# Mutating a minibinder against a Nocardia nitroreductase family protein

The surface covered by the binder combined strands, flanking helices and loops, with hydrophobic side chains lying among basic ones. It belonged to a deazaflavin-dependent nitroreductase family protein from Nocardia, and the binder was a helical protein of 64 residues. All structures and binding effects were predicted by computation, and none was measured experimentally.

Target sequence: MAQDPVRLRRRINKLNGLVKLLQKLGISFSEMHILTVPGRRTGELRTVPLSVLPIAGERYVFQAYGKSAWVANVRAASTVTLSRGRRSSVVRMVELPVAERRTLLRDHVAHGPARLDEWFVKTGLVAEATPAALAEAAERIAVFRIEPA

Starting binder: SKEIFEAIVAEILEKLPEDQKEIMREFAEAVYAGDKMEAFFLAQRLYDGPEASDVLEEFRESLQ

In silico complex, binder last:
Amino acid sequence: MAQDPVRLRRRINKLNGLVKLLQKLGISFSEMHILTVPGRRTGELRTVPLSVLPIAGERYVFQAYGKSAWVANVRAASTVTLSRGRRSSVVRMVELPVAERRTLLRDHVAHGPARLDEWFVKTGLVAEATPAALAEAAERIAVFRIEPA
Amino acid sequence: SKEIFEAIVAEILEKLPEDQKEIMREFAEAVYAGDKMEAFFLAQRLYDGPEASDVLEEFRESLQ
């Protein structure tokens, strides 16, 4: 799905401001994963930085806050583009059923090195950073597995 | 420098829709405090939140 070059350039220009601020903080753009997905309502390509969590040989992406437009866009798309630095691939982001989310949240996110549990508490998705509270929140936290297209 | 950082943030705030200004202020605070994880996820919200900005920009362009 190709985007109009003028619209793409404008979106890239808007992204540059925030990327520059992240770079001043020491967050490398080349290490950052970027999702590209068509907007559900507009069809315009959207780019969003994502945290990708490797667990047991698979790669996962978690909804980090309640009103996540990228979640809605991913749900409407058959494939998306995931890039890191100069590498880019078309992938499927397969939404996990609640039971599988619960297991990941309880067993791999609670007290995990990514500090995602702390972020879920800050955004109000989870009451506290414990395995039981993370498991209880499974219905509210969309989780996607990254799979080959 | 701090002054240059604050000037950049102020200019961005003036250009953002009201519904994104709060998120941007939190982002600026996280960046200034050196909280990389918080700044990253707030940036995610800002990029994800330009639906209003992107939709409005696309609507505005369609009137041209």

Each step mutated the running best, initially the starting binder, and its mutations were carried forward only if predicted binding improved.

## 1. p.Met37Glu and p.Arg45Gln

In binder helix 3, Met37 lay against target Arg115, and Arg45 against target Tyr65. According to the prediction, the variant bound far worse than the running best. It could not be placed reliably, so any attraction between the new glutamate and target Arg115 remained conjecture.

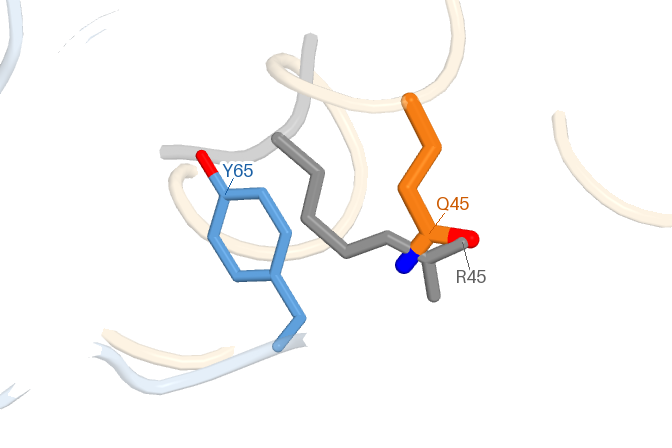
p.Arg45Gln near target Tyr65, overlaid on the earlier pose, with the old side chain gray, the new one orange and target residues blue. These views use one predicted model apiece and draw its polar contacts as dashes; only those that persist from model to model count as bonds in the text.

## 2. p.Phe40Met and p.Gln44Tyr

Binder Phe40 covered the target's strand residues Met32, Pro49, Leu50 and Ser51, while binder Gln44 hydrogen-bonded to target Trp70 and the Pro49 backbone. For this variant, predicted association was strongly disfavored relative to the running best. No dependable pose emerged; tyrosine may have been too bulky to replace the amide.

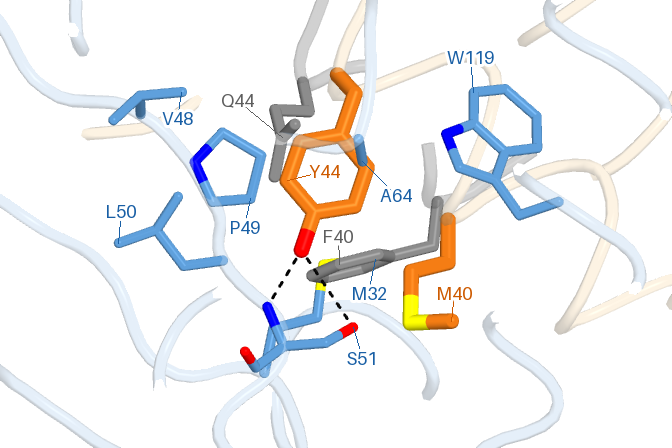
p.Phe40Met and p.Gln44Tyr with target Met32, Val48, Pro49 and Ser51.

## 3. p.Phe41Glu and p.Asp48Val

Binder Phe41 touched target Ser51, Ala64, Leu116 and Trp119. Binder Asp48 hydrogen-bonded to target Tyr65 and the backbone of Ala69 and Trp70. With both mutations introduced, the modelled complex was much weaker. Its geometry was uncertain, but burying a charge and removing hydrogen-bond acceptors were both plausible costs.

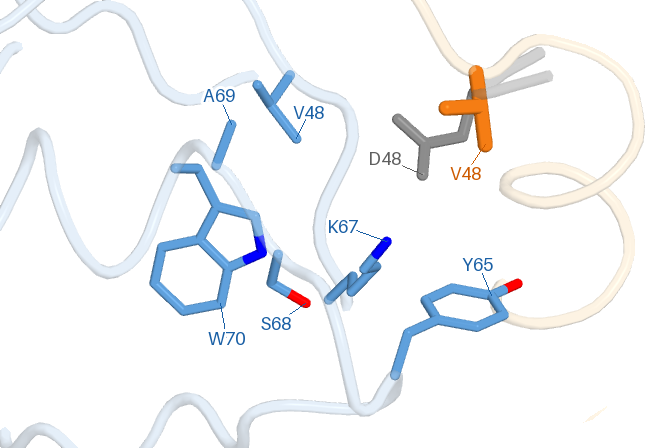
p.Asp48Val beside target Tyr65, Ala69 and Trp70.

## 4. p.Arg45Glu and p.Pro50Asp

Binder Arg45 rested on target Tyr65, and Pro50, in binder helix 4, grazed target Arg46. Computed binding strength seemed lower than for the running best. Without a trustworthy pose, contacts could not explain the decline.

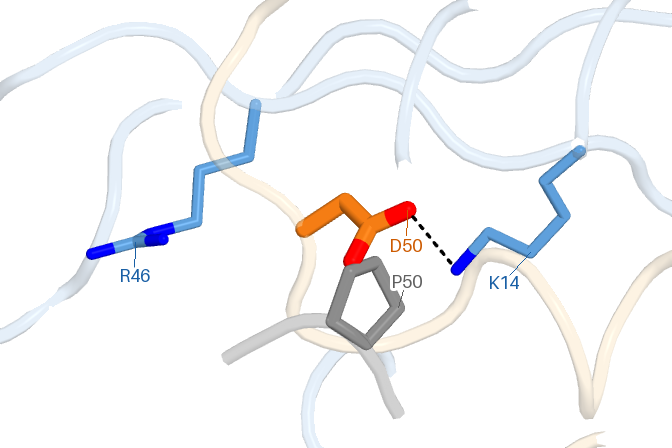
p.Pro50Asp with target Lys14 and Arg46.

## 5. p.Met37Glu and p.Phe40Glu

Binder Met37 met target Arg115, and binder Phe40 lay across the target's strands. One would have expected this variant to bind far more weakly than the running best. Its placement was unresolved, though a carboxylate probably suited that largely nonpolar patch poorly.

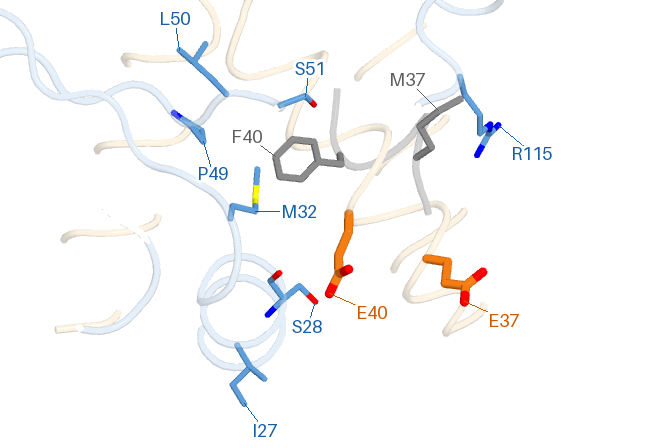
p.Met37Glu and p.Phe40Glu with target Met32, Pro49, Ser51 and Arg115.

## 6. p.Tyr47Met and p.Arg60Ala

Binder Tyr47 touched target Leu15, Leu18 and Pro49 and hydrogen-bonded to the Leu15 backbone; binder Arg60 had no consistent partner. The prediction suggested that these mutations made the binder more potent at binding, and the variant became the running best.

In a shifted pose, Met47 met target Leu18, Val48 and Pro49 and made a backbone hydrogen bond to target Arg46. Ala60 settled against target Gly17 and Leu21. Smaller side chains may have allowed a closer fit, though neither mutation was tested alone.

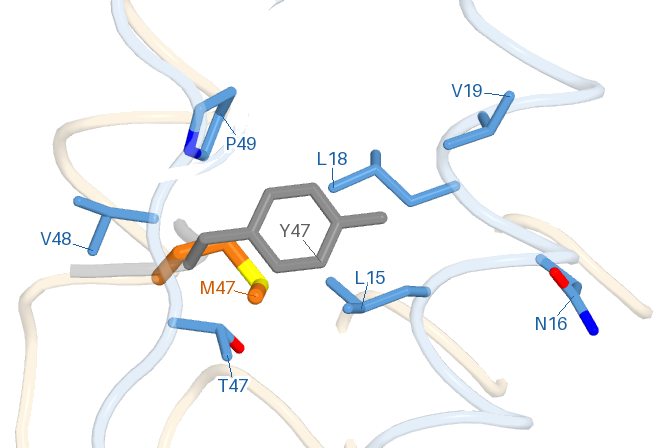
p.Tyr47Met among target Leu15, Leu18, Val48 and Pro49.

## 7. p.Phe40Trp and p.Phe41Leu

Binder Phe40 now touched target Ile27 as well as the strands, while Phe41 retained its partners around target Trp119. The variant was predicted to bind far worse than the running best.

Trp40 reached target Val19, Leu22 and Phe29 and hydrogen-bonded to the Leu50 backbone, but Leu41 kept only target Trp119. The larger ring may have fitted awkwardly, or its gains failed to offset the packing lost next door.

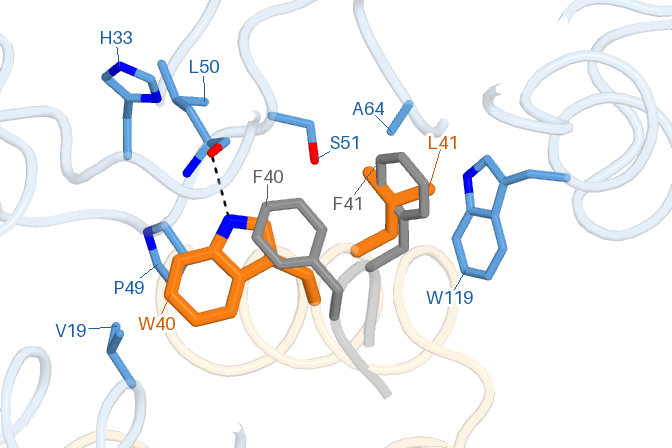
p.Phe40Trp and p.Phe41Leu with target Val19, Leu50, Ala64 and Trp119.

## 8. p.Asp48Asn and p.Gly49Gln

Binder Asp48 held its hydrogen bonds to target Tyr65, Ala69 and Trp70, and both it and binder Gly49 made backbone hydrogen bonds to target Arg46. Computed association was heavily disfavored relative to the running best. No reliable arrangement was found. Losing either aspartate's charge or glycine's flexibility could have unsettled this end of helix 3.

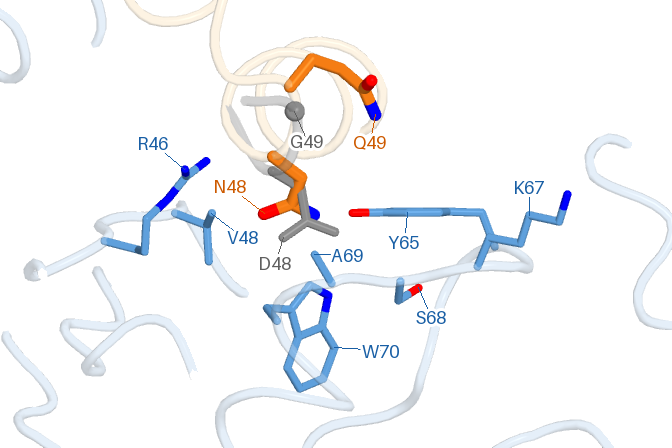
p.Asp48Asn and p.Gly49Gln overlaid on the earlier pose, near target Arg46, Tyr65 and Trp70.

## 9. p.Phe27His and p.Glu57Phe

Phe27, in binder helix 2, touched target Leu21. Glu57, in binder helix 4, lay against target Lys14 and hydrogen-bonded to the backbone of Gly17 and Leu18. With these mutations, the predicted complex was much tighter, and both were carried forward.

The binder shifted, and Phe57 spread across target Arg11, Lys14, Leu15, Leu18 and Thr47. His27 touched target Ile27 and hydrogen-bonded to the Leu25 backbone. That bond may have helped, as may burying the new phenyl ring among leucines and the nonpolar stems of basic residues.

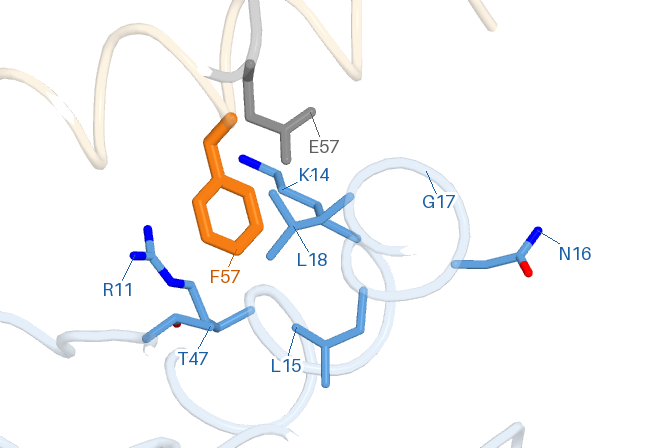
p.Glu57Phe with target Arg11, Lys14, Leu15, Leu18 and Thr47.

## 10. p.Ala43Val and p.Phe59Pro

Binder Ala43 contacted target Ile27, and binder Phe59 contacted target Leu21. Modelled binding strength seemed far lower than for the running best.

Val43 reached target Leu22 and Phe29 in an altered pose, Pro59 had no lasting contact, and binder His27 lost its hydrogen bond. Proline lacks a backbone amide hydrogen and plausibly disrupted helix 4.

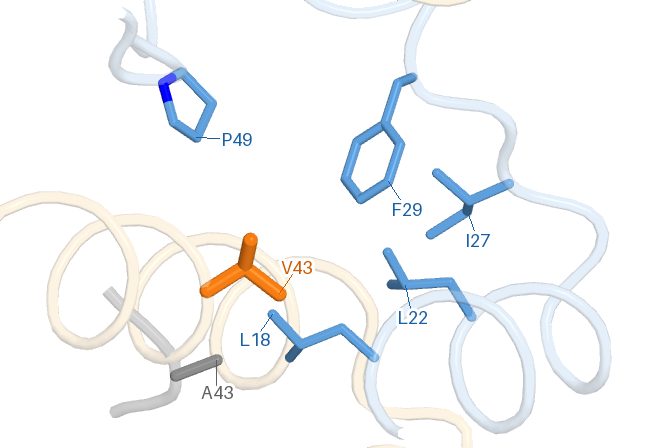
p.Ala43Val near target Leu22, Ile27 and Phe29.

## 11. p.Ala39Met and p.Gln44Lys

Binder Ala39 only brushed target Ile27, whereas binder Gln44 hydrogen-bonded to target Pro49 and Trp70. The variant was expected to bind much more weakly than the running best. Its pose remained uncertain. Lysine cannot both donate and accept hydrogen bonds as glutamine does, which may have mattered alongside crowding by methionine.

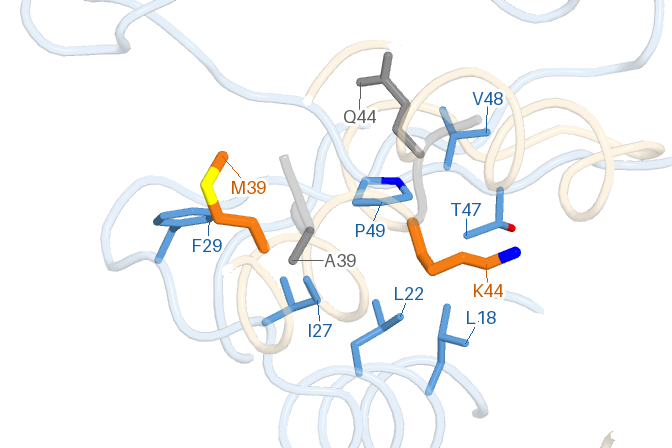
p.Ala39Met and p.Gln44Lys overlaid on the earlier pose, with target Ile27, Phe29 and Pro49.

## 12. p.Ala43Ile and p.Phe59Val

Binder Ala43 and Phe59 again started against target Ile27 and Leu21, respectively. In the prediction, the mutations appeared to make binding more potent, and the variant became the running best.

Ile43 and Val59 kept those partners, while binder Ile8 gained target Leu21 and binder Pro50 gained target Arg46, suggesting a snugger overall fit. Tolerance of isoleucine here pointed to proline as the likelier problem in step 10.

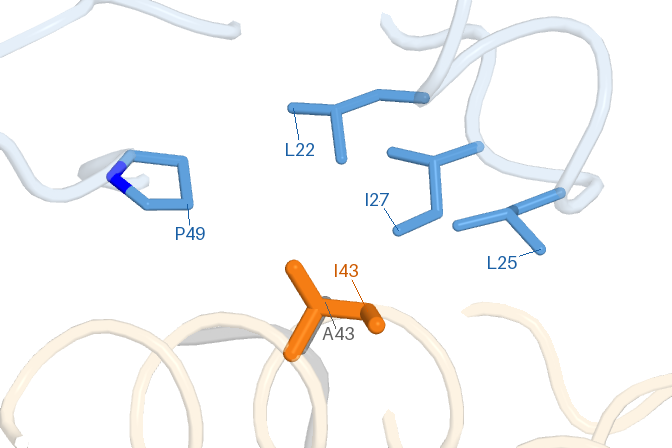
p.Ala43Ile with target Leu22, Leu25, Ile27 and Pro49.

## 13. p.Lys36Phe and p.Ala60Asn

Binder Lys36 skimmed target Phe29, and binder Ala60 sat on target Leu21. According to the prediction, the variant bound far worse than the running best. Phe36 scarcely reached target Gly26, while Asn60 met target Gly17 and Leu21. These contacts explained little, although pressing a polar amide against a nonpolar surface may have been costly.

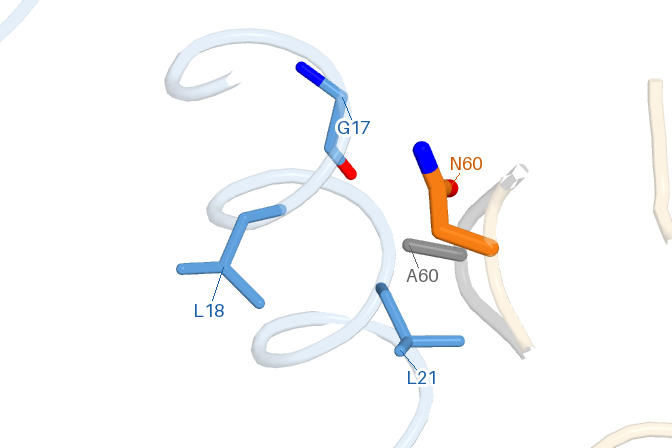
p.Ala60Asn beside target Gly17, Leu18 and Leu21.

## 14. p.Phe40Ser and p.Leu56His

Binder Phe40 lay among the target's strands and its loop residues Ile27 and Phe29; binder Leu56 touched target Leu21. Predicted association was strongly disfavored relative to the running best. The pose moved, with Ser40 just grazing target Met32 and Ser51, and His56 meeting target Arg46. Both mutations probably sacrificed hydrophobic burial.

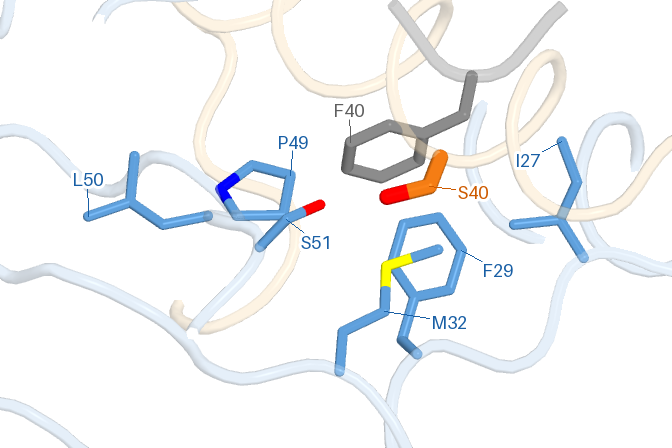
p.Phe40Ser with target Ile27, Phe29, Met32 and Ser51.

## 15. p.Arg45Trp and p.Phe57Asp

Binder Arg45 leaned on target Tyr65, and binder Phe57 covered the target helix around Leu15. After these mutations, the computed complex was far weaker. The binder repositioned, with Trp45 still on target Tyr65 and Asp57 forming a salt bridge to target Lys14. That ion pair was probably a poor substitute for broad aromatic packing.

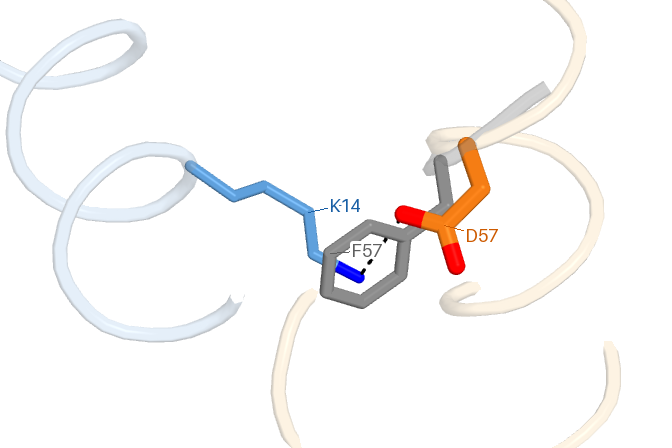
p.Phe57Asp near target Lys14, with the old binder overlaid on the new pose.

## 16. p.Phe5Tyr and p.Phe40Arg

Phe5, in binder helix 1, touched target Leu25, while binder Phe40 occupied its nonpolar patch. Predicted binding strength seemed lower than for the running best. Tyr5 retained target Leu25; Arg40 touched target Ile27 and hydrogen-bonded to Ser51. Arginine apparently replaced only part of what the ring had provided.

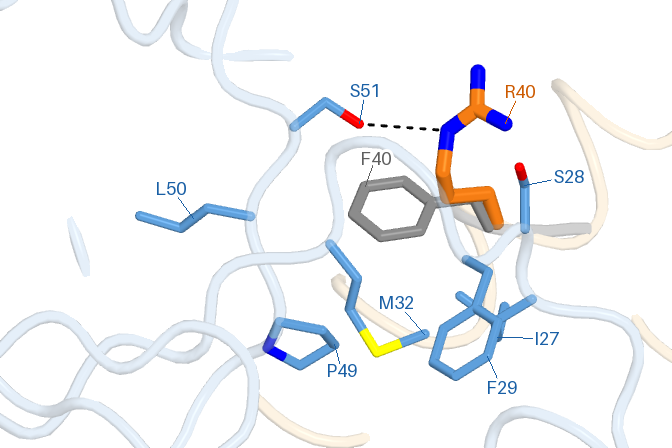
p.Phe40Arg with target Ile27, Met32 and Ser51.

## 17. p.His27Tyr and p.Asp48Leu

Binder His27 hydrogen-bonded to the target's Leu25 backbone, and binder Asp48 to target Tyr65, Ala69 and Trp70. One would have expected far weaker binding than for the running best. Tyr27 preserved its bond, but Leu48 merely rested on target Tyr65, and binder Gln44 lost its bond to target Pro49. The missing hydrogen bonds were the likelier cause.

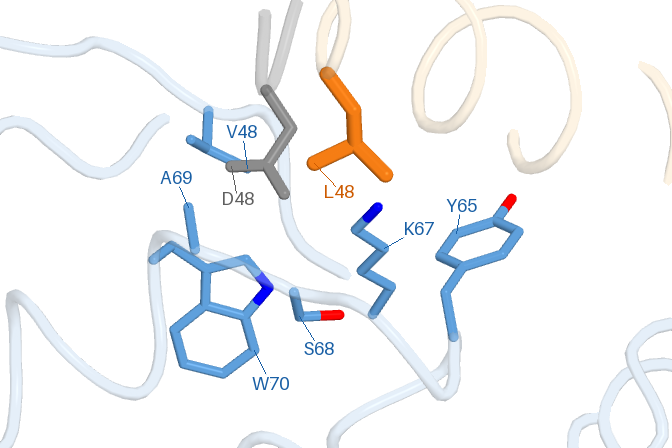
p.Asp48Leu beside target Tyr65, Ala69 and Trp70.

## 18. p.Arg45Leu and p.Ala60Leu

Binder Arg45 contacted target Tyr65, and binder Ala60 contacted target Leu21. The prediction suggested that the mutations rendered binding much less potent. Leu45 stayed on target Tyr65, Leu60 hardly reached target Leu18, and binder Ile8 and Ile12 lost target Leu25. Added bulk at position 60 may have disturbed the neighboring packing.

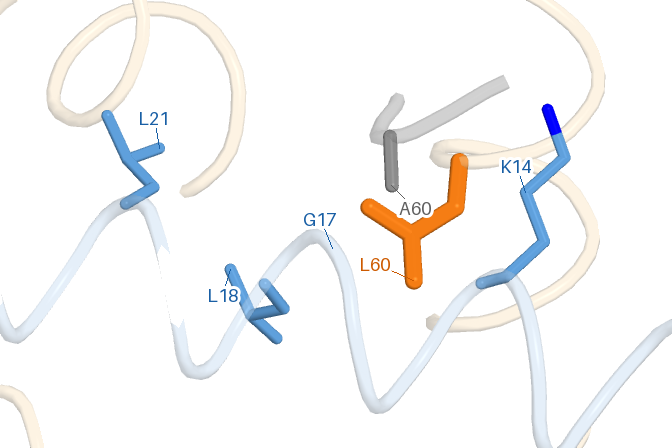
p.Ala60Leu with target Gly17, Leu18 and Leu21.

## The resulting design

The overall best came from step 12 and was predicted to bind far better than the start. It carried p.Phe27His, p.Ala43Ile, p.Tyr47Met, p.Glu57Phe, p.Phe59Val and p.Arg60Ala.

Final binder: SKEIFEAIVAEILEKLPEDQKEIMREHAEAVYAGDKMEAFFLIQRLMDGPEASDVLFEVAESLQ

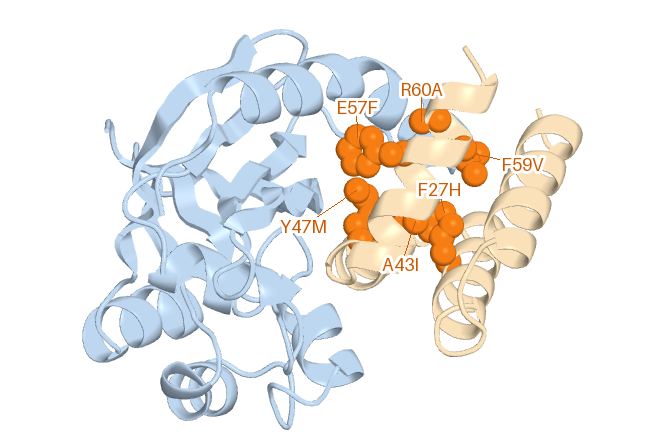
The final complex, with the target pale blue, the binder pale orange and side chains differing from the start as orange spheres.

## What the target wanted from a binder

Because mutations came in pairs, preferences at single positions remained inferences. The predictions favored an interface centered on binder helix 3, with phenylalanines at 40 and 41 covering the target's strands and Trp119. Beside them, binder Gln44 and Asp48 supplied hydrogen bonds to the target's backbone and aromatic side chains, and binder Arg45 lay on target Tyr65.

Around this core, the predictions favored a binder with hydrophobic Ile43, Met47, Leu56 and Val59, an aromatic ring at 57, a hydrogen-bonding histidine at 27 and a small alanine at 60. They disfavored variants that replaced Phe40, Phe41, Gln44 or Asp48, even conservatively, put charges on the nonpolar patches, enlarged Ala60 or introduced proline into the middle of helix 4.